# Fitting an antibody to the ycf28 HTH domain

The binder covers one face of a helix near the start of the target's chain, together with a neighbouring hydrophobic patch. The target is the HTH crp-type domain of the putative transcriptional regulator ycf28 from Porphyra purpurea, and the binder is an antibody Fv. All structures and binding effects here are computed, with nothing measured in a laboratory.

Target sequence: KSITNRLISLLLLLSEHNGISQNNGILIDLTITHKVLAQIIGSNRVSITRIISKLIHTKFISMQKKKVIIHDPI

Starting antibody: VH: QVQLQQSGPRLVRPSQTLSLTCAISGDSVSGSNLVWSWIRQSPSRGLEWLGRTSLSRNWLNYYAVSVKSRITVNPDTSRNQFTLQLNSVTPEDTALYYCARERLRLGGTYSFDYWGQGTLVTVSS VL: QSALTQPASVSGSPGQSITISCTGTSSDIGIGDFVSWYQQHPDKAPKVLLYDVSTRPSGVSSRFSGSKSGNTASLTISGLQAEDQADYHCSSLYGLLVWVFGGGTKLTVL

Computed backbone of the complex, before any changes:
């Protein structure tokens, strides 16, 4: 599976175990670094940072105090 | 072995609330990494995802923007079911309504692998 | 709402191969490999044929295959059989939480 697929899958799984509903989406109530995300999915930090930045730019996620909030804007 | 059995009225008048039930056997509505969805189908719009519920530390609900102001999806663990409530219906809500399950796995298994039998709901005076 | 574009209909003869396209955007098909295909016979619920672009669930014939390039996914059915006559729907995640579907393709087996 692609790095993007593995990262999105991990974020969704984390939300199903540590997710909190918010007005603007689902907060993943975990502080996880890009390095740790890369280790879990078998990738490198640079690749994870690039994909996260793209998801932030498209506004599908945001960061609040180093925690991911998932938003699907449509 | 997993089965989704739907029930609910087939005729609803405009401005009223559409309510449907999806009873689950062979699985648990509160099961880990399971997401329970409502999807509807009409000739003009095809298949349209409406919303979902899943159990995290509490129930997480998420809804399509097109219906977000009118929809509620409610799990019921004691009866092992989940319901759709769609308020203020119009004839454009006439559709065949399905409930469906998806299972989340690392590496991505994102498909609706089990579907209810479907309930045709007509919104008409 | 982002909808995926499929041809309204395709046809083929028994034994032939056909391909159904599904075109979206960089926010759905293009963001990852979360494309699914569903077969729907008249008066029946949809049944998953493929997920993650090309993965077949247990019990689905190897005659069904999938691929993706850019923002377009494809379902190929080889060795067409009469029972393949049905509606076919593609779907993709949009972002992370939302599913969007194509308009459906009616396959006629001549």
């Amino acid at each position: 599976k692609s790095i993007t697929n593995r990262l999105i899958s991990l974020l969704l799984l984390l939300s199903e175990h540590n997710g909190i509903s918010q007005n603007n989406g689902i907060l993943i109530d975990l502080t996880i670094t890009h390095k740790v995300l890369a280790q879990i999915i078998g990738s490198n930090r640079v690749s994870i940072t690039r994909i996260i930045s793209k998801l932030i730019h498209t506004k599908f996620i945001s960061m609040q105090k180093k925690k991911v909030i998932i938003h699907d804007p449509i | 072995q997993v089965q989704l059995q739907q029930s609910g009225p087939r005729l609803v008048r405009p401005s009223q609330t559409l309510s449907l039930t999806c009873a689950i056997s062979g699985d648990s509505v509160s099961g880990s990494n399971l997401v329970w969805s409502w999807i509807r189908q009409s000739p003009s719009r095809g298949l349209e995802w409406l919303g979902r519920t899943s159990l995290s530390r509490n129930w997480l609900n998420y809804y399509a923007v097109s219906v977000k102001s009118r929809i509620t999806v409610n799990p019921d663990t004691s009866r092992n079911q989940f319901t759709l409530q769609l308020n203020s219906v119009t004839p454009e809500d006439t559709a065949l309504y399905y409930c469906a399950r998806e299972r989340l796995r690392l590496g991505g298994t994102y498909s609706f692998d089990y579907w209810g039998q479907g309930t045709l709901v007509t919104v008409s005076s | 709402q982002s909808a995926l574009t499929q041809p309204a209909s395709v046809s083929g003869s028994p034994g032939q191969s056909i391909t159904i396209s599904c075109t979206g955007t960089s926010s759905d098909i293009g963001i990852g490999d979360f494309v699914s295909w569903y077969q729907q016979h008249p008066d029946k619920a949809p049944k998953v044929l493929l997920y993650d672009v090309s993965t077949r669930p247990s019990g689905v014939s190897s005659r069904f295959s999938g691929s993706k390039s850019g923002n377009t996914a494809s379902l190929t059915i080889s060795g067409l059989q009469a029972e393949d006559q049905a509606d076919y729907h593609c779907s993709s995640l949009y972002g992370l939480l939302v599913w969007v579907f194509g308009g459906g393709t009616k396959l006629t087996v001549l």

Numbering runs sequentially along each chain, and residues belong to the target unless marked heavy-chain or light-chain. Each variant is built on and compared with the template, the best design so far.

## The light-chain edge near Phe60

What does light-chain I31L+D33N do, when the isoleucine rests on Leu55 and Phe60 and the aspartate on Asn5?

The predicted effect is slightly positive, and this becomes the template. Leucine trades Phe60 for Ile8, while asparagine keeps the backbone hydrogen bond to Asn5. A better hydrophobic fit may help, though neither change is tested alone.

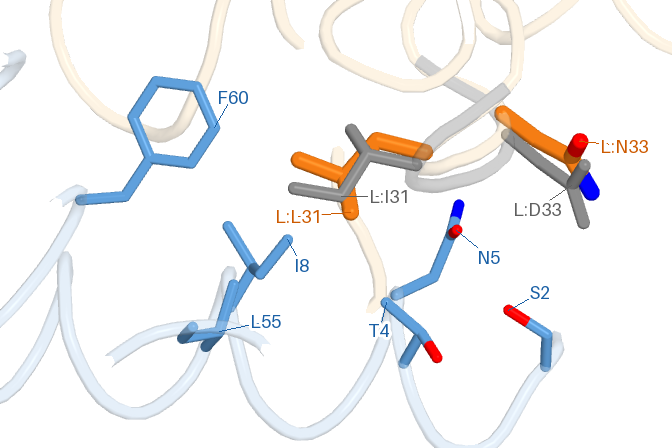
Light-chain I31L+D33N near Asn5, Ile8, Leu55 and Phe60, with old side chains gray, new ones orange and target residues blue. Only one of the repeated predictions is pictured each time, with dashes for its possible hydrogen bonds; the text goes by what most predictions agree on, which may be fewer bonds.

Light-chain Ser27 also touches Phe60. How does S27F fare?

Its predicted effect is neutral, so the template stands. The ring reaches Thr58 as well, but losses elsewhere, including a salt bridge to Lys1, may offset that.

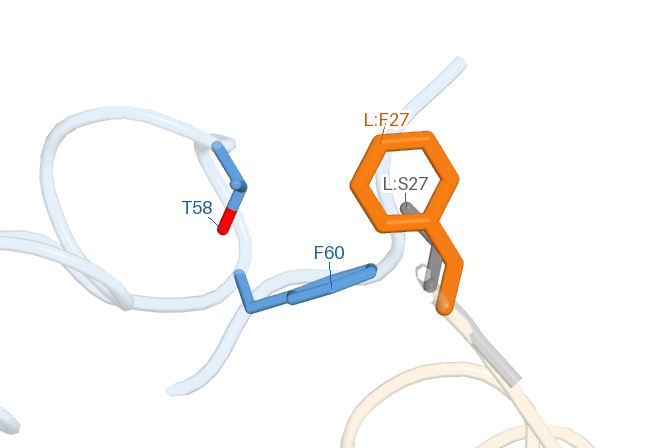
Light-chain S27F beside Thr58 and Phe60.

## The first helix and its flanks

Heavy-chain Asn33 hydrogen-bonds to His17, and heavy-chain Leu104 leans on Glu16. What follows from N33G+L104T?

The predicted effect is negative. The glycine backbone bonds to Glu16, but threonine hardly reaches it, and Glu16 loses a salt bridge and another hydrogen bond. The smaller residues probably loosen this polar cluster.

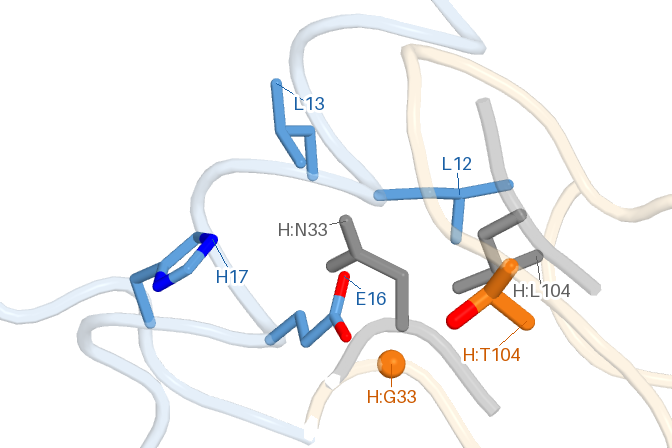
Heavy-chain N33G+L104T near Leu13, Glu16 and His17.

Heavy-chain Gly107 grazes Lys1 and Ser9, while heavy-chain Thr109 has no lasting contact. What about G107D+T109L?

This pair has a positive predicted effect and is carried forward. Aspartate only brushes Lys1, whereas leucine settles against Leu12. Covering that hydrophobic side chain is a plausible reason, although the aspartate may contribute too.

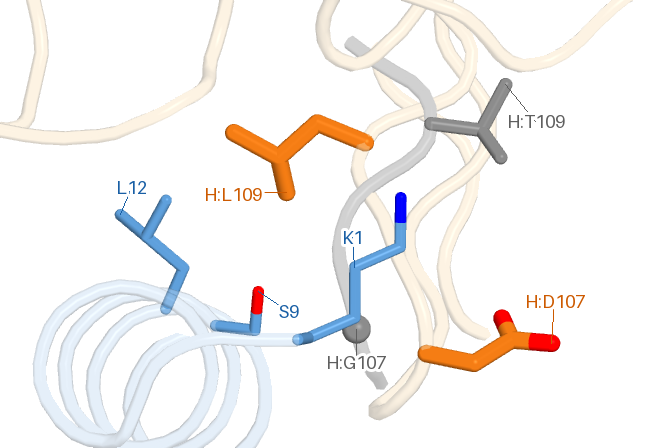
Heavy-chain G107D+T109L with Lys1, Ser9 and Leu12.

Heavy-chain Leu60 lies against Gly19, Ile20, Ser21 and Ile26, and light-chain Val98 skims Asp72 and Pro73. How does L60Y+V98T compare?

The predicted effect is strongly negative. Tyrosine bonds to the Gly19 backbone but leaves Ser21 and Ile26, and threonine meets Pro73. The ring may displace its loop, since heavy-chain Ser56 loses hydrogen bonds, but either change could be responsible.

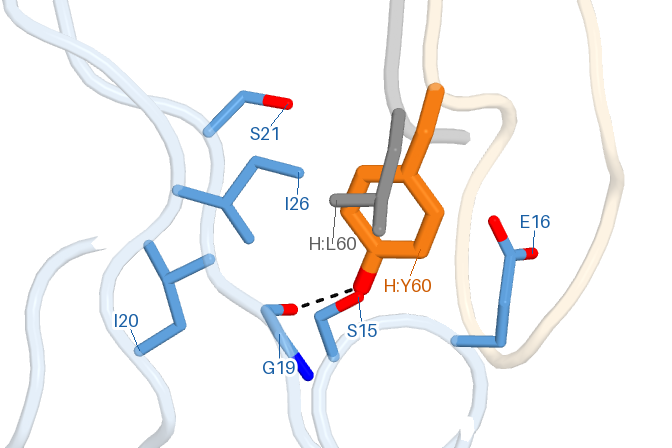
Heavy-chain L60Y near Gly19, Ile20, Ser21 and Ile26.

Light-chain Phe34 covers Asn5 and Ile8. What happens with F34N?

The prediction is essentially unchanged, and phenylalanine stays. Asparagine scarcely touches Asn5, but new heavy-chain contacts with Asn5 and Ile40 may compensate.

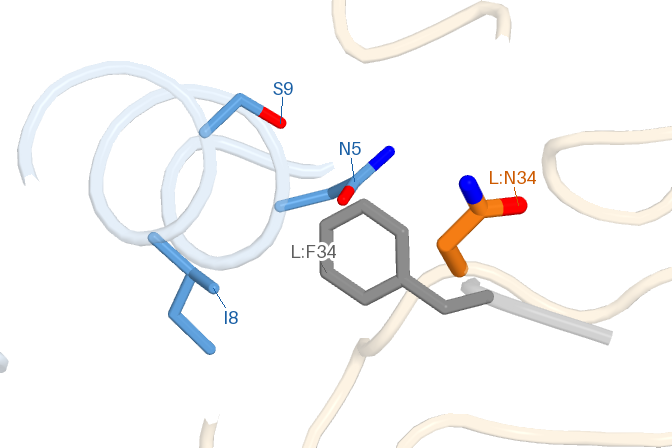
Light-chain F34N beside Asn5, Ile8 and Ser9.

## Around Glu16 and Phe60

Heavy-chain Val29 makes no steady contact, heavy-chain Val35 and Trp59 graze Glu16 and Ser21 respectively, and light-chain Gly95 brushes Phe60. What comes of heavy-chain V29I+V35R+W59R with light-chain G95R?

A slightly positive predicted effect brings all four into the template. Heavy-chain Arg35 takes over the Glu16 salt bridge from heavy-chain Arg52. Light-chain Arg95 lies across Phe60 and Pro73 and bonds to the Lys59 backbone. These two changes are the likelier contributors, as the others make no lasting contact.

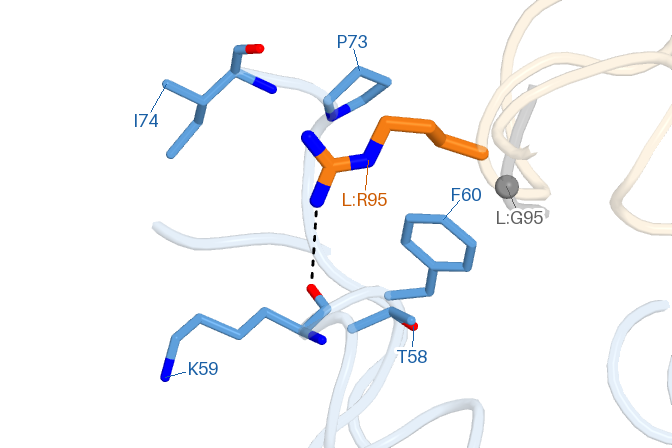
Light-chain G95R near Lys59, Phe60 and Pro73.

With heavy-chain Arg35 paired to Glu16 and heavy-chain Arg105 skimming Ser9 and Leu13, what does R35K+R105F do?

Here the predicted effect is negative. Lysine keeps the salt bridge and phenylalanine stays peripheral, so their own contacts do not explain it. Packing lost elsewhere, on Leu12 and Glu16, may matter.

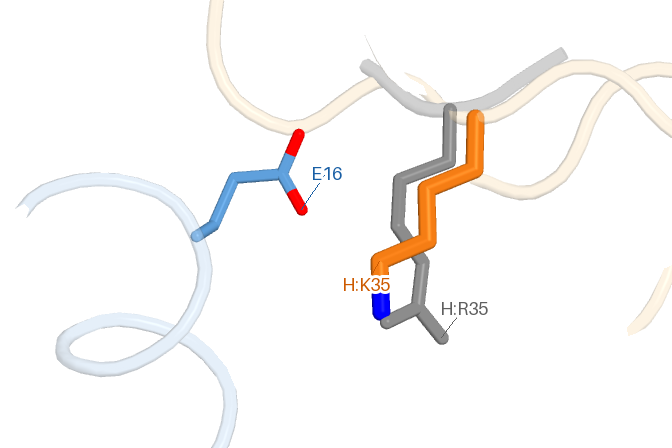
Heavy-chain R35K beside Glu16.

Heavy-chain Leu104 now spans Leu12, Leu13 and Glu16, while light-chain Leu93 just reaches Ile8 and Leu12. How does L104W+L93M fare?

The pair comes out negative in the prediction. Tryptophan bonds to the Ser9 backbone but leaves Glu16, and methionine meets Leu12. Heavy-chain Leu109 loses its hold on Leu12, which suggests crowding.

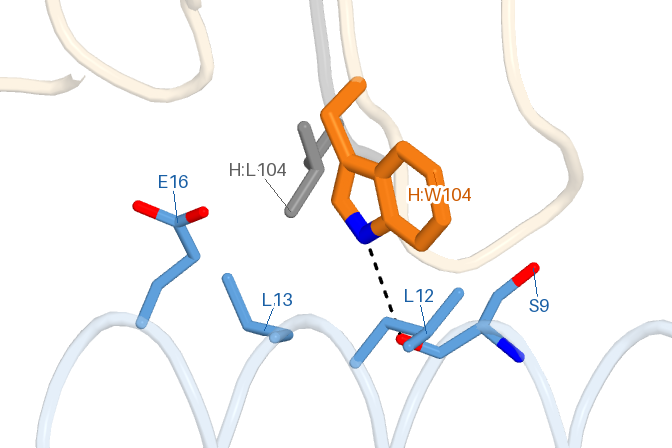
Heavy-chain L104W with Ser9, Leu12, Leu13 and Glu16.

## The patch formed by Ile8, Ile26, Phe60 and Ile70

Light-chain Gly32 makes only glancing contact with Asn5. What does G32K bring?

The predicted effect is slightly positive, and lysine joins the template. It lies along Ile8 and Phe60, while light-chain Leu31 lets go of Ile8. Its hydrocarbon stem probably matters more than its charge, since no salt bridge appears.

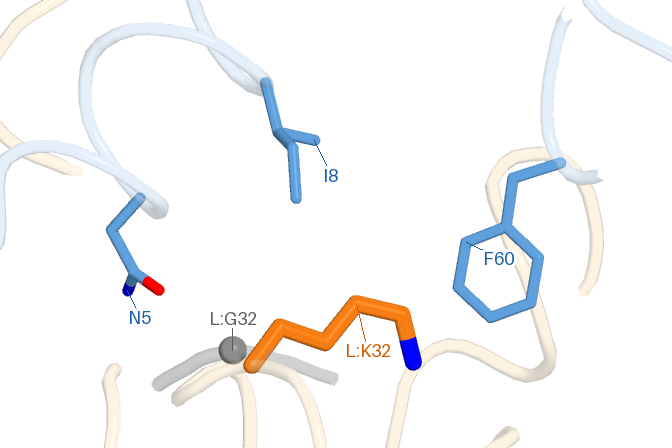
Light-chain G32K near Asn5, Ile8 and Phe60.

Light-chain Leu97 nestles against Ile26 and Ile70. What is the result of L97K?

The result is a strongly negative predicted effect. Lysine keeps both contacts and adds Pro73, a bond to the Ile70 backbone and a salt bridge to Asp72. Burying a charge beside isoleucines may cost more than these return, and heavy-chain Tyr62 loses its own bond to Asp72.

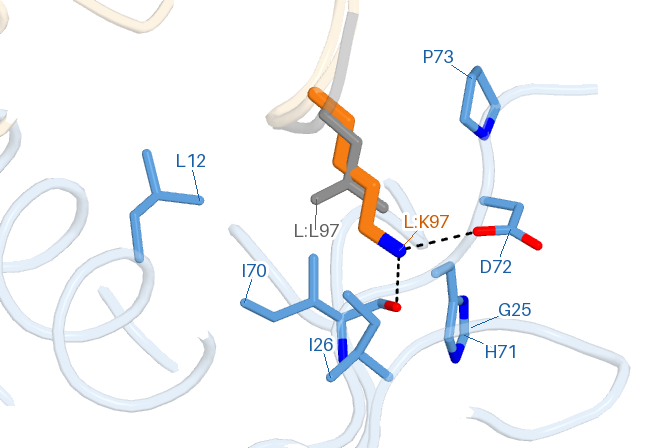
Light-chain L97K with Ile26, Ile70, Asp72 and Pro73.

And if light-chain L97N replaces that same leucine on Ile26 and Ile70?

The predicted effect is negative. Asparagine leaves both isoleucines for Pro73, and is probably too polar for this patch.

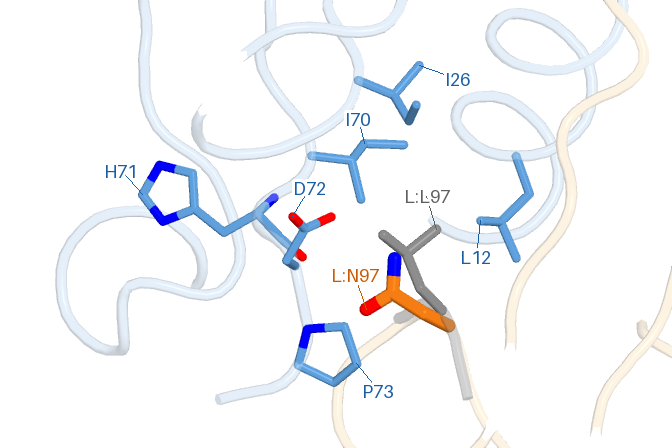
Light-chain L97N near Ile26, Ile70 and Pro73.

Light-chain Lys32 rests on Ile8 and Phe60. How does K32Y compare?

Tyrosine has a negative predicted effect. It loses Phe60 and merely grazes Thr4, Asn5 and Ile8, perhaps because a rigid ring cannot follow the path of the flexible lysine.

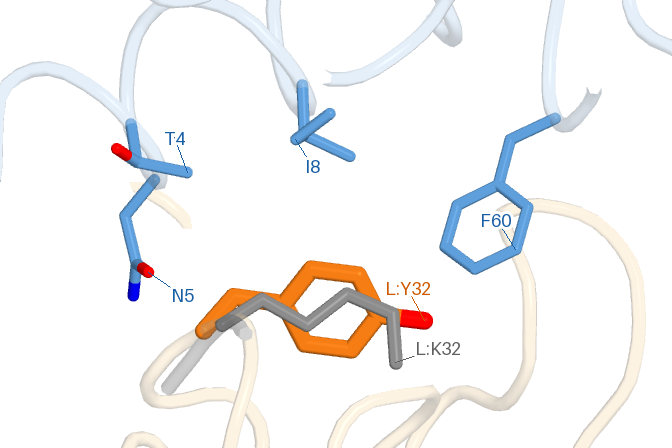
Light-chain K32Y near Thr4, Asn5, Ile8 and Phe60.

Light-chain Arg95 engages Lys59, Phe60 and Pro73, and light-chain Val98 touches Pro73. What does R95G+V98Y do?

The predicted effect is neutral, leaving the template as it is. Glycine gives up most of the arginine's contact, while tyrosine bonds to Asp72 and covers Pro73 and Ile74. Loss and gain may cancel.

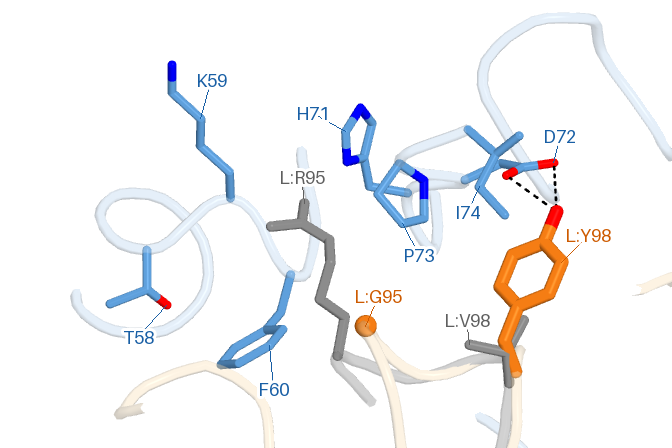
Light-chain R95G+V98Y with Lys59, Phe60, Asp72, Pro73 and Ile74.

## The helix end and adjoining strands

Heavy-chain Leu60 now touches Gly19, and heavy-chain Leu104 covers Leu12, Leu13 and Glu16. What follows from L60N+L104W?

Together they have a negative predicted effect. Asparagine finds no steady partner, and tryptophan adds Ser9 to the leucine's contacts. Other hydrogen bonds to Glu16 and His17 disappear, so the large ring may be pushing its neighbours off the helix.

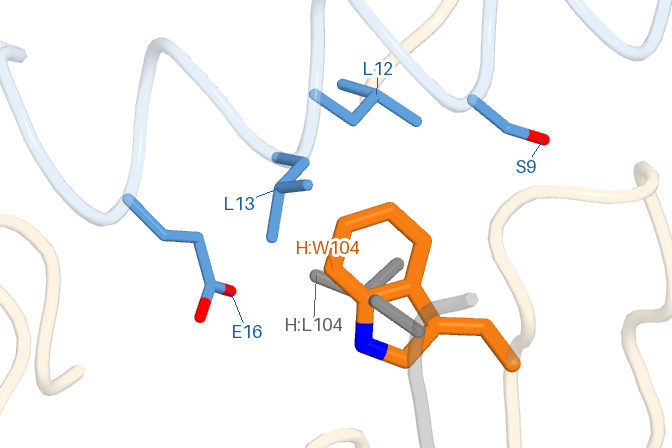
Heavy-chain L104W beside Ser9, Leu12, Leu13 and Glu16.

What happens when light-chain L97Y puts a ring where leucine meets Ile26 and Ile70?

The predicted effect is negative. Tyrosine keeps Ile70, touches Pro73 and bonds to Asp72, but loses Ile26. The site seems to prefer a compact, nonpolar side chain.

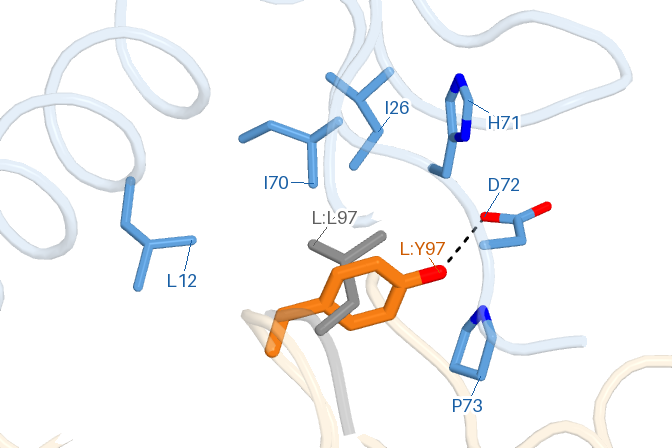
Light-chain L97Y with Ile26, Ile70, Asp72 and Pro73.

How does heavy-chain L60N fare alone, replacing the leucine that touches Gly19?

Its predicted effect is slightly positive, and it is kept. Asparagine hydrogen-bonds to the Glu16 backbone, plausibly suiting the exposed polar groups at the helix end. This points to heavy-chain L104W as the liability when the two are paired.

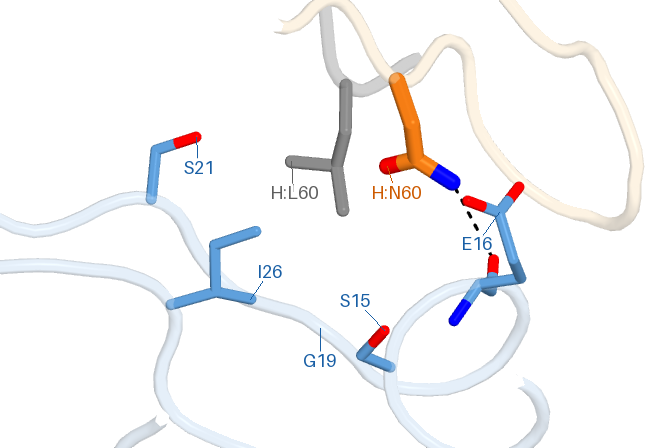
Heavy-chain L60N near Ser15, Glu16 and Gly19.

## The whole interface

That last variant is the best overall, with a confidently modelled interface and a strongly positive predicted effect relative to the start. It carries heavy-chain V29I+V35R+W59R+L60N+G107D+T109L and light-chain I31L+G32K+D33N+G95R.

Final antibody: VH: QVQLQQSGPRLVRPSQTLSLTCAISGDSISGSNLRWSWIRQSPSRGLEWLGRTSLSRNRNNYYAVSVKSRITVNPDTSRNQFTLQLNSVTPEDTALYYCARERLRLDGLYSFDYWGQGTLVTVSS VL: QSALTQPASVSGSPGQSITISCTGTSSDIGLKNFVSWYQQHPDKAPKVLLYDVSTRPSGVSSRFSGSKSGNTASLTISGLQAEDQADYHCSSLYRLLVWVFGGGTKLTVL

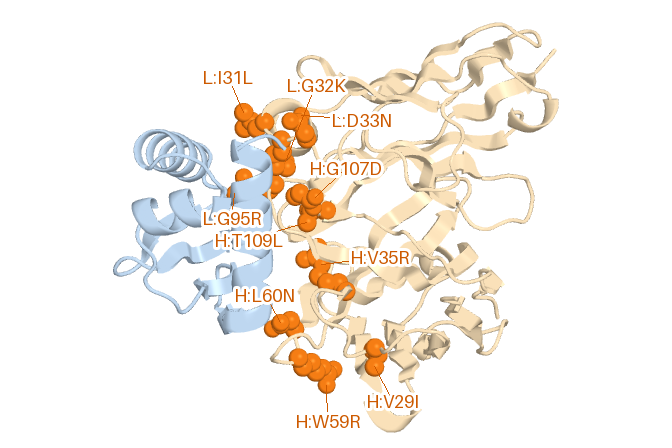
The final complex, with the target pale blue, the binder pale orange and side chains that differ from the start as orange spheres.

The predictions favor aliphatic cover for this target's hydrophobic surfaces. The clearest cases are light-chain Leu97 on Ile26 and Ile70, and the long, flexible light-chain Lys32 on Ile8 and Phe60. Heavy-chain Leu104 and Leu109 appear to do the same job on Leu13 and Leu12, though that evidence comes from combined changes.

At the helix end, the predictions favor polar partners: heavy-chain Asn60 for the Glu16 backbone and, less directly tested, heavy-chain Arg35 and Ser54 for the Glu16 side chain and heavy-chain Asn33 for His17.

They argue against charged, polar or aromatic residues at light-chain position 97, tyrosine at light-chain position 32, and tryptophan at heavy-chain position 104. An added hydrogen bond or salt bridge is not enough to improve predicted binding when it disturbs the packing around it.